# Fitting a nanobody to a bacterial PIN domain

How can one binder satisfy a surface that is partly oily and partly charged? The target, a bacterial PIN domain-containing protein, presents leucine, isoleucine and tryptophan alongside acidic, basic and neutral polar residues. A binder has to cover the hydrophobic groups while offering partners to any polar groups it takes out of water.

Target sequence: MSLNHYFLDASYIIALEIRDDQNHQKTTKHWQDLDKKDLKLTTTSYVFDEVVTFLNSRNLHSKAVEVGKRLINSSVVQFIHVDEKVFFDSWDLFQKYNDKSYSLTDCISFTIMRQLNINNALTFDQHFAQAGFQKIP

Starting nanobody (VHH): EVQLVESGGGVVQPGGSLRLSCAASGFDIEEYAMSWVRQAPGKGPEWVSRITGNGGTTYYADSVKGRFTISRDNSKNTLYLQMNSLRPEDTALYYCARWVGLGDPDPSSSQGTLVTVSS

All structures and binding effects here come from computation rather than measurement. Residues are numbered sequentially along each chain, not by an antibody scheme, and the nanobody's binding loops are called CDR1, CDR2 and CDR3. Each mutant is made from, and compared with, the current lead, initially the starting nanobody.

## Leucine 102 to tyrosine

Should leucine 102 to tyrosine, in CDR3, go into the affinity-maturation round?

Result: No; it is predicted to undermine binding.

Leu102 nestles against the target's Leu8, Ile13, Leu16, Trp31 and Leu71, while its backbone hydrogen-bonds to target Glu17 and Ser74. The mutant cannot be placed reliably, but a rigid ring with a polar tip may suit this hydrophobic pocket poorly.

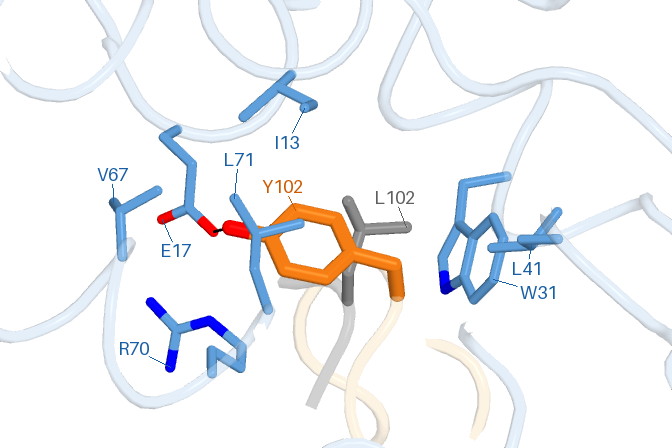
Leucine 102 (gray) to tyrosine (orange), with target residues including Ile13, Glu17, Trp31 and Leu71 in blue. Each close-up shows one of several predicted models, with close polar atoms joined by dashes; some don't hold up in repeat predictions, and the text doesn't count them.

## Threonine 57 to lysine

Is threonine 57 to lysine, in CDR2, tolerated without loss of affinity?

Result: Yes, and predicted affinity even improves. This mutant becomes the current lead.

Thr57 only grazes target Asp33, whereas lysine lies against it. Longer reach and a positive charge near an acidic residue plausibly help, although no salt bridge appears.

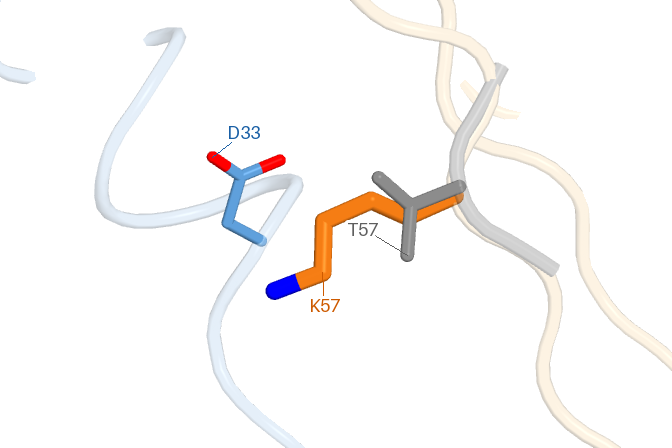
Threonine 57 to lysine, beside target Asp33.

## Isoleucine 29 to methionine

Does the nanobody bind the target better with isoleucine 29 to methionine, in CDR1?

Result: Yes, predicted binding is far better, and Met29 joins Lys57 in the current lead.

Neither residue keeps a steady hold on the target, so contacts do not explain the gain. The flexible, unbranched methionine might help the loop settle.

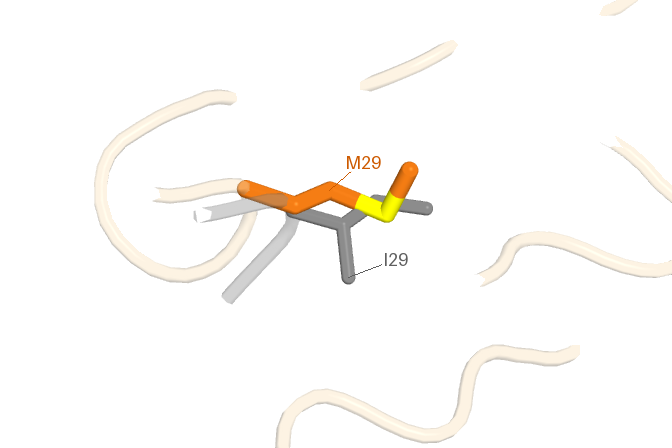
Isoleucine 29 to methionine, with no target residue near enough to draw.

## Glycine 56 to serine

Should glycine 56 to serine, in CDR2, go into affinity maturation?

Result: Optional; predicted binding is about the same, and the current lead keeps glycine.

Gly56 makes no lasting contact, and serine merely brushes target Asp33. A small polar group here seems to add little and cost little.

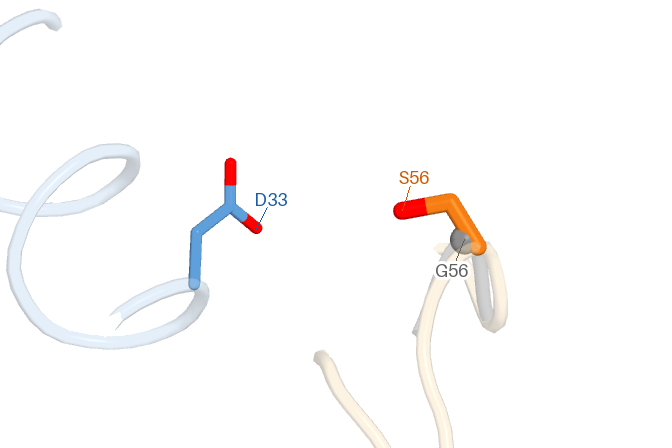
Glycine 56 to serine, near target Asp33.

## Valine 100 to alanine

Is valine 100 to alanine, in CDR3, tolerated without loss of affinity?

Result: No, predicted affinity falls sharply.

Val100 rests against target Arg70, whose long side chain offers hydrocarbon surface as well as charge. The mutant's placement is uncertain, but losing two methyl groups could weaken that packing or the loop's own support.

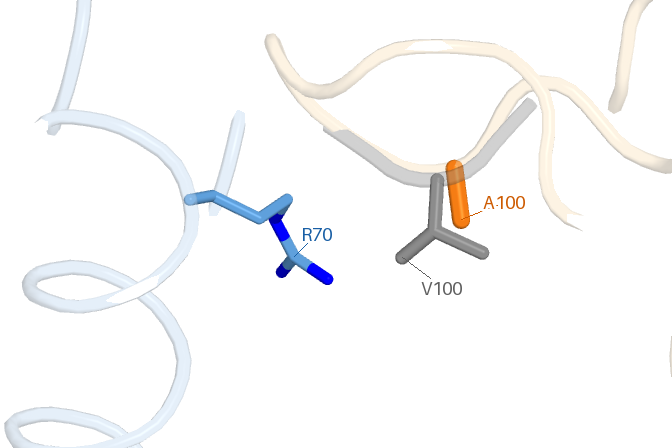
Valine 100 to alanine, beside target Arg70.

## Proline 107 to tryptophan

Does the nanobody bind better with proline 107 to tryptophan, near the end of CDR3?

Result: Yes, it is predicted to bind better. The current lead now carries Trp107 too.

Neither residue touches the target consistently, and binder Leu102 loses its backbone hydrogen bond to target Ser74. The contacts leave the improvement unexplained, though replacing a rigid proline may let the loop adjust.

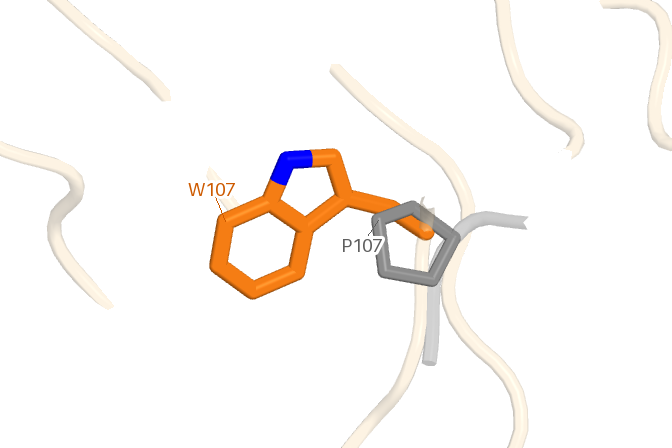
Proline 107 to tryptophan, with no target residue close enough to show.

## Threonine 52 to tyrosine

Should threonine 52 to tyrosine, in CDR2, go into the maturation round?

Result: No; it is expected to undermine binding severely.

The compact Thr52 sits against target Gln32. No dependable bound arrangement emerges with tyrosine, suggesting too little room for its ring.

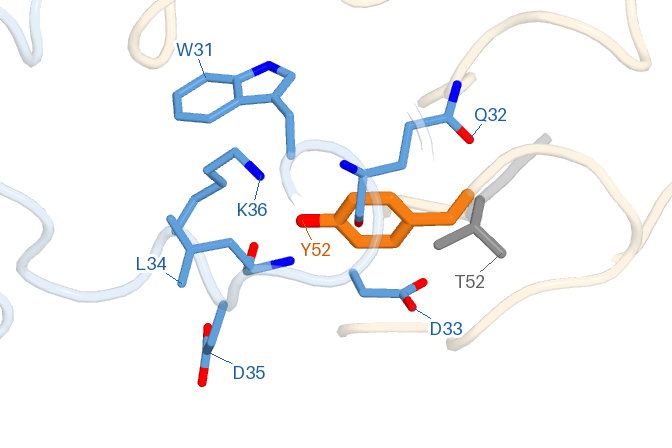
Threonine 52 to tyrosine, laid onto the earlier design's pose, with target residues Trp31 through Lys36.

## Valine 100 to glutamate

Is valine 100 to glutamate tolerated without loss of affinity?

Result: No, predicted affinity drops.

In the current lead, Val100 only skims target Arg70. Glutamate packs against that arginine, and binder Trp99 gains contact with target Lys36, so the contacts do not account for the loss. No salt bridge forms, and the carboxylate may give up water without adequate compensation.

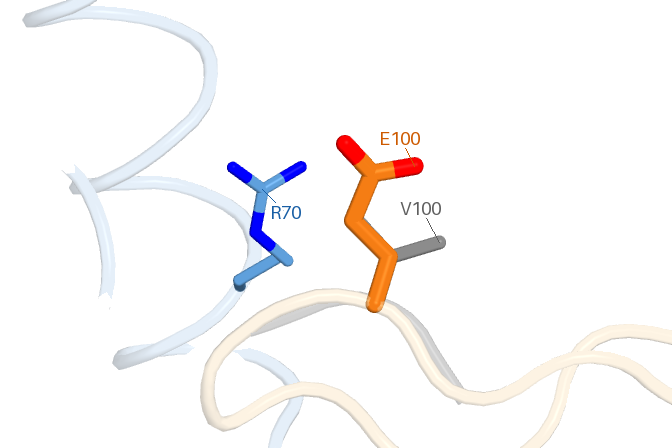
Valine 100 to glutamate, beside target Arg70.

## Glycine 53 to isoleucine

Does the nanobody bind better with glycine 53 to isoleucine, in CDR2?

Result: No, modelled binding is far worse.

The backbone of Gly53 hydrogen-bonds to target Gln32, and isoleucine replaces that bond with packing. Binder Glu31 loses its backbone bond to the same glutamine, binder Ala33 stops packing against it, and binder Tyr59 comes off target Asp35.

A new salt bridge from binder Lys57 to target Asp33 and packing of binder Trp99 against target Lys36 do not compensate. The added bulk probably disturbs the fit around the glutamine.

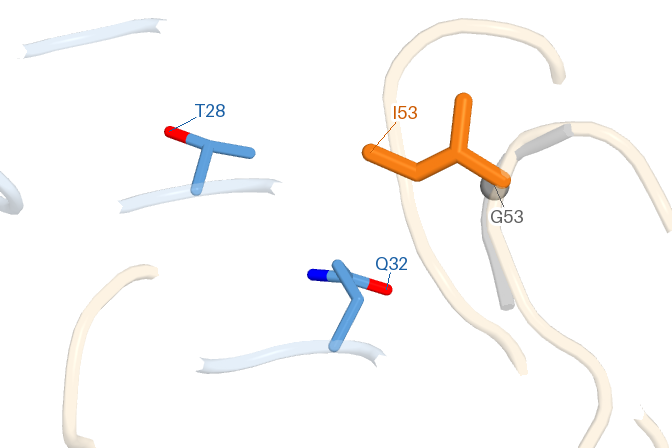
Glycine 53 to isoleucine, with target Thr28 and Gln32.

## Glutamate 31 to tyrosine

Should glutamate 31 to tyrosine, in CDR1, go into affinity maturation?

Result: No; it is predicted to weaken binding greatly.

Glu31 forms a salt bridge with target Arg19 and a backbone hydrogen bond with target Gln32. Tyrosine loses both and only grazes target Thr28 and Gln32. A neutral ring appears to be a poor substitute for the charge pair.

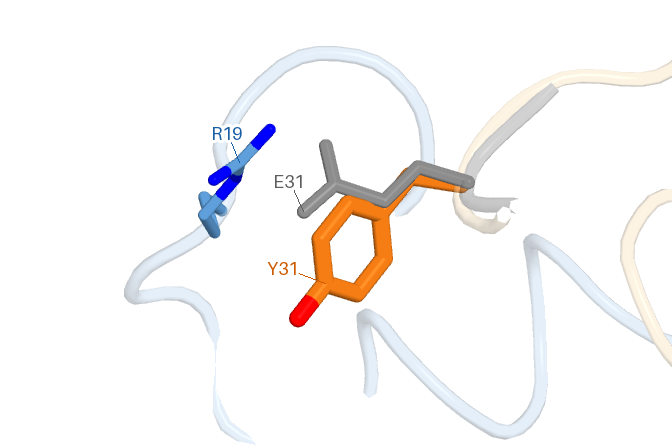
Glutamate 31 to tyrosine, near target Arg19.

## Threonine 52 to leucine

Is threonine 52 to leucine tolerated without loss of affinity?

Result: No, computed affinity falls steeply.

Where threonine fits against target Gln32, leucine yields no trustworthy placement. Since tyrosine fares similarly, this position probably needs a small side chain, perhaps with threonine's particular shape.

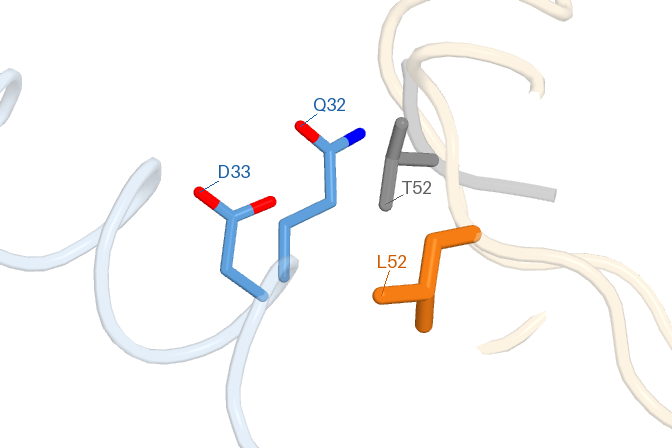
Threonine 52 to leucine, with target Gln32 and Asp33.

## Alanine 33 to threonine

Does the nanobody bind better with alanine 33 to threonine, in CDR1?

Result: No, predicted binding is far worse.

Alanine's methyl group tucks against target Gln32, which the larger threonine scarcely touches. Binder Tyr59 also loses its packing against target Asp35.

Binder Asn54 and Leu102 gain backbone hydrogen bonds to target Gln32 and Ser74, respectively, and binder Trp99 meets target Lys36. Alanine's close fit apparently matters more than these additions.

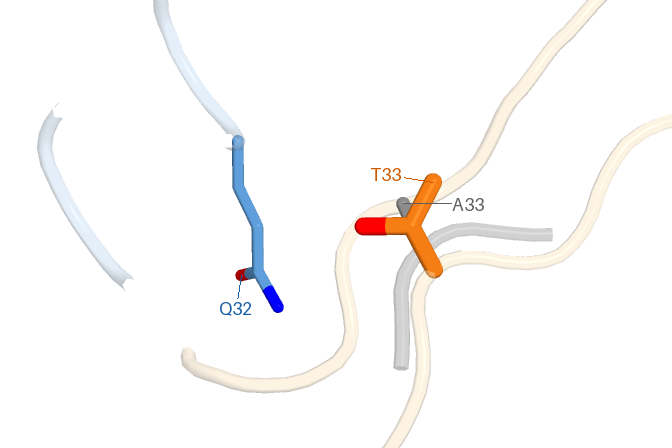
Alanine 33 to threonine, beside target Gln32.

## Valine 100 to proline

Should valine 100 to proline go into the maturation round?

Result: No; it is expected to undermine binding badly.

Both residues just brush target Arg70, so contacts offer no explanation. Proline restricts the backbone and removes its amide hydrogen. Taken with alanine and glutamate, this suggests that valine's branched shape supports the conformation of CDR3.

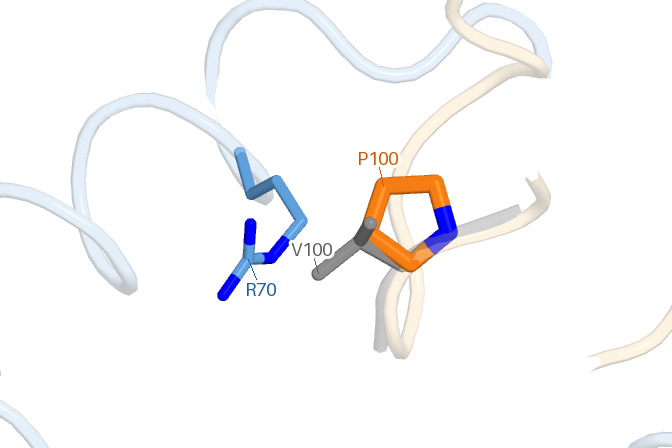
Valine 100 to proline, beside target Arg70.

## Leucine 102 to valine

Is leucine 102 to valine tolerated without loss of affinity?

Result: No, predicted affinity declines.

In the current lead, Leu102 contacts the target's Leu8, Ile13, Leu16 and Trp31. Valine packs only against target Leu71, and its backbone bonds to target Ser74 instead of Glu17. Although hydrophobic, it seems too short to fill the pocket.

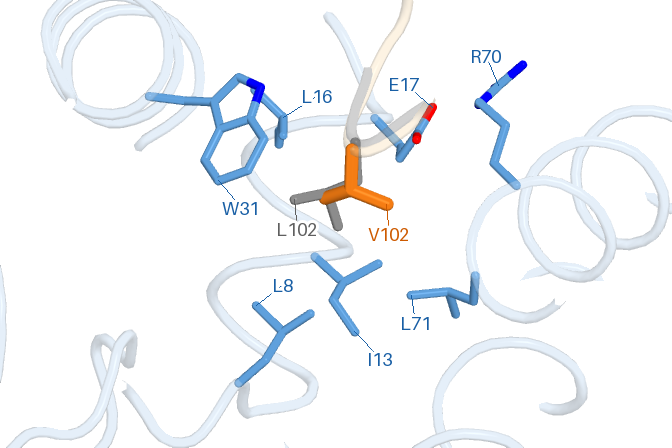
Leucine 102 to valine, with target residues including Leu8, Ile13, Leu16, Trp31 and Leu71.

## Leucine 102 to tryptophan

Does the nanobody bind better with leucine 102 to tryptophan?

Result: No, computed binding is far worse.

Tryptophan keeps leucine's packing partners and adds the target's Tyr12, Arg70 and Leu71. Its side chain hydrogen-bonds to target Glu17, while the backbone bond moves to target Ser74.

These richer contacts do not explain the loss, though the large ring may fit only with strain. Together with tyrosine and valine, it points to a pocket matched to leucine's size and shape.

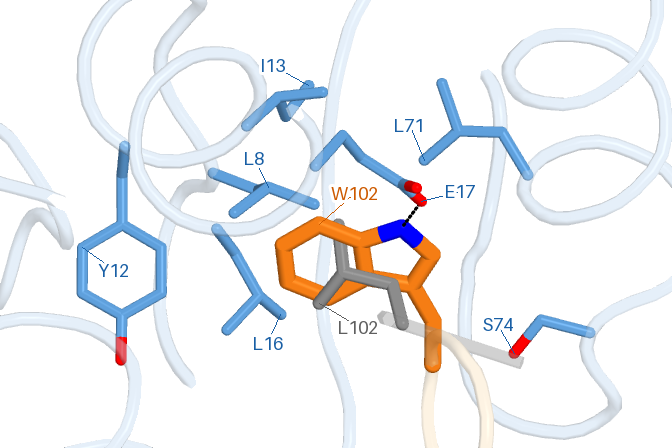
Leucine 102 to tryptophan, with target residues including Tyr12, Ile13, Glu17, Leu71 and Ser74.

## The resulting nanobody

The best design combines isoleucine 29 to methionine, threonine 57 to lysine and proline 107 to tryptophan. It is predicted to bind far better than the starting nanobody, and its interface is modelled with confidence.

Final sequence: EVQLVESGGGVVQPGGSLRLSCAASGFDMEEYAMSWVRQAPGKGPEWVSRITGNGGKTYYADSVKGRFTISRDNSKNTLYLQMNSLRPEDTALYYCARWVGLGDPDWSSSQGTLVTVSS

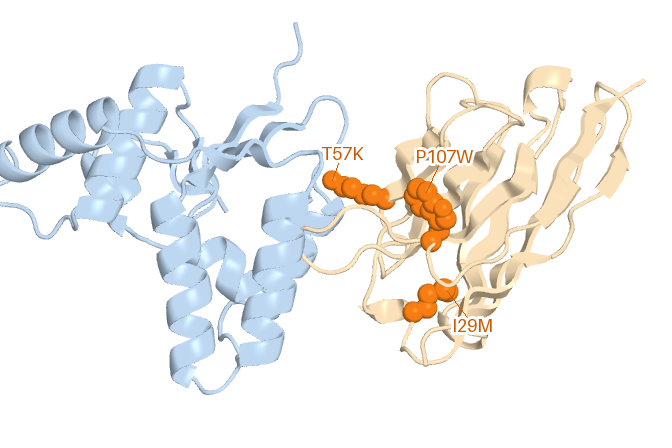
The whole final complex, with the target pale blue, the binder pale orange and side chains that differ from the start as orange spheres.

## What this target wants from a binder

The predictions favor leucine at binder position 102, filling the pocket lined by the target's Leu8, Ile13, Leu16 and Trp31. Around target Gln32 they favor small binder residues: Ala33, Thr52 and Gly53. They also favor complementary charges, with binder Glu31 facing target Arg19 and binder Lys57 against target Asp33.

Other polar contacts appear in the model but are not tested by mutation. Binder Asp62 pairs with target Lys37, binder Asp104 hydrogen-bonds to target Ser75, and binder Arg50 and Tyr59 bond to the target's backbone. Binder Met29, Val100 and Trp107 are preferred despite little or no direct contact, possibly because they shape the loops.

The predictions argue against adding bulk around target Gln32, replacing the binder's acid at 31 with a neutral ring, resizing its leucine at 102, or exchanging its valine at 100 for alanine, glutamate or proline. On this surface, they reward a close fit more reliably than extra contacts.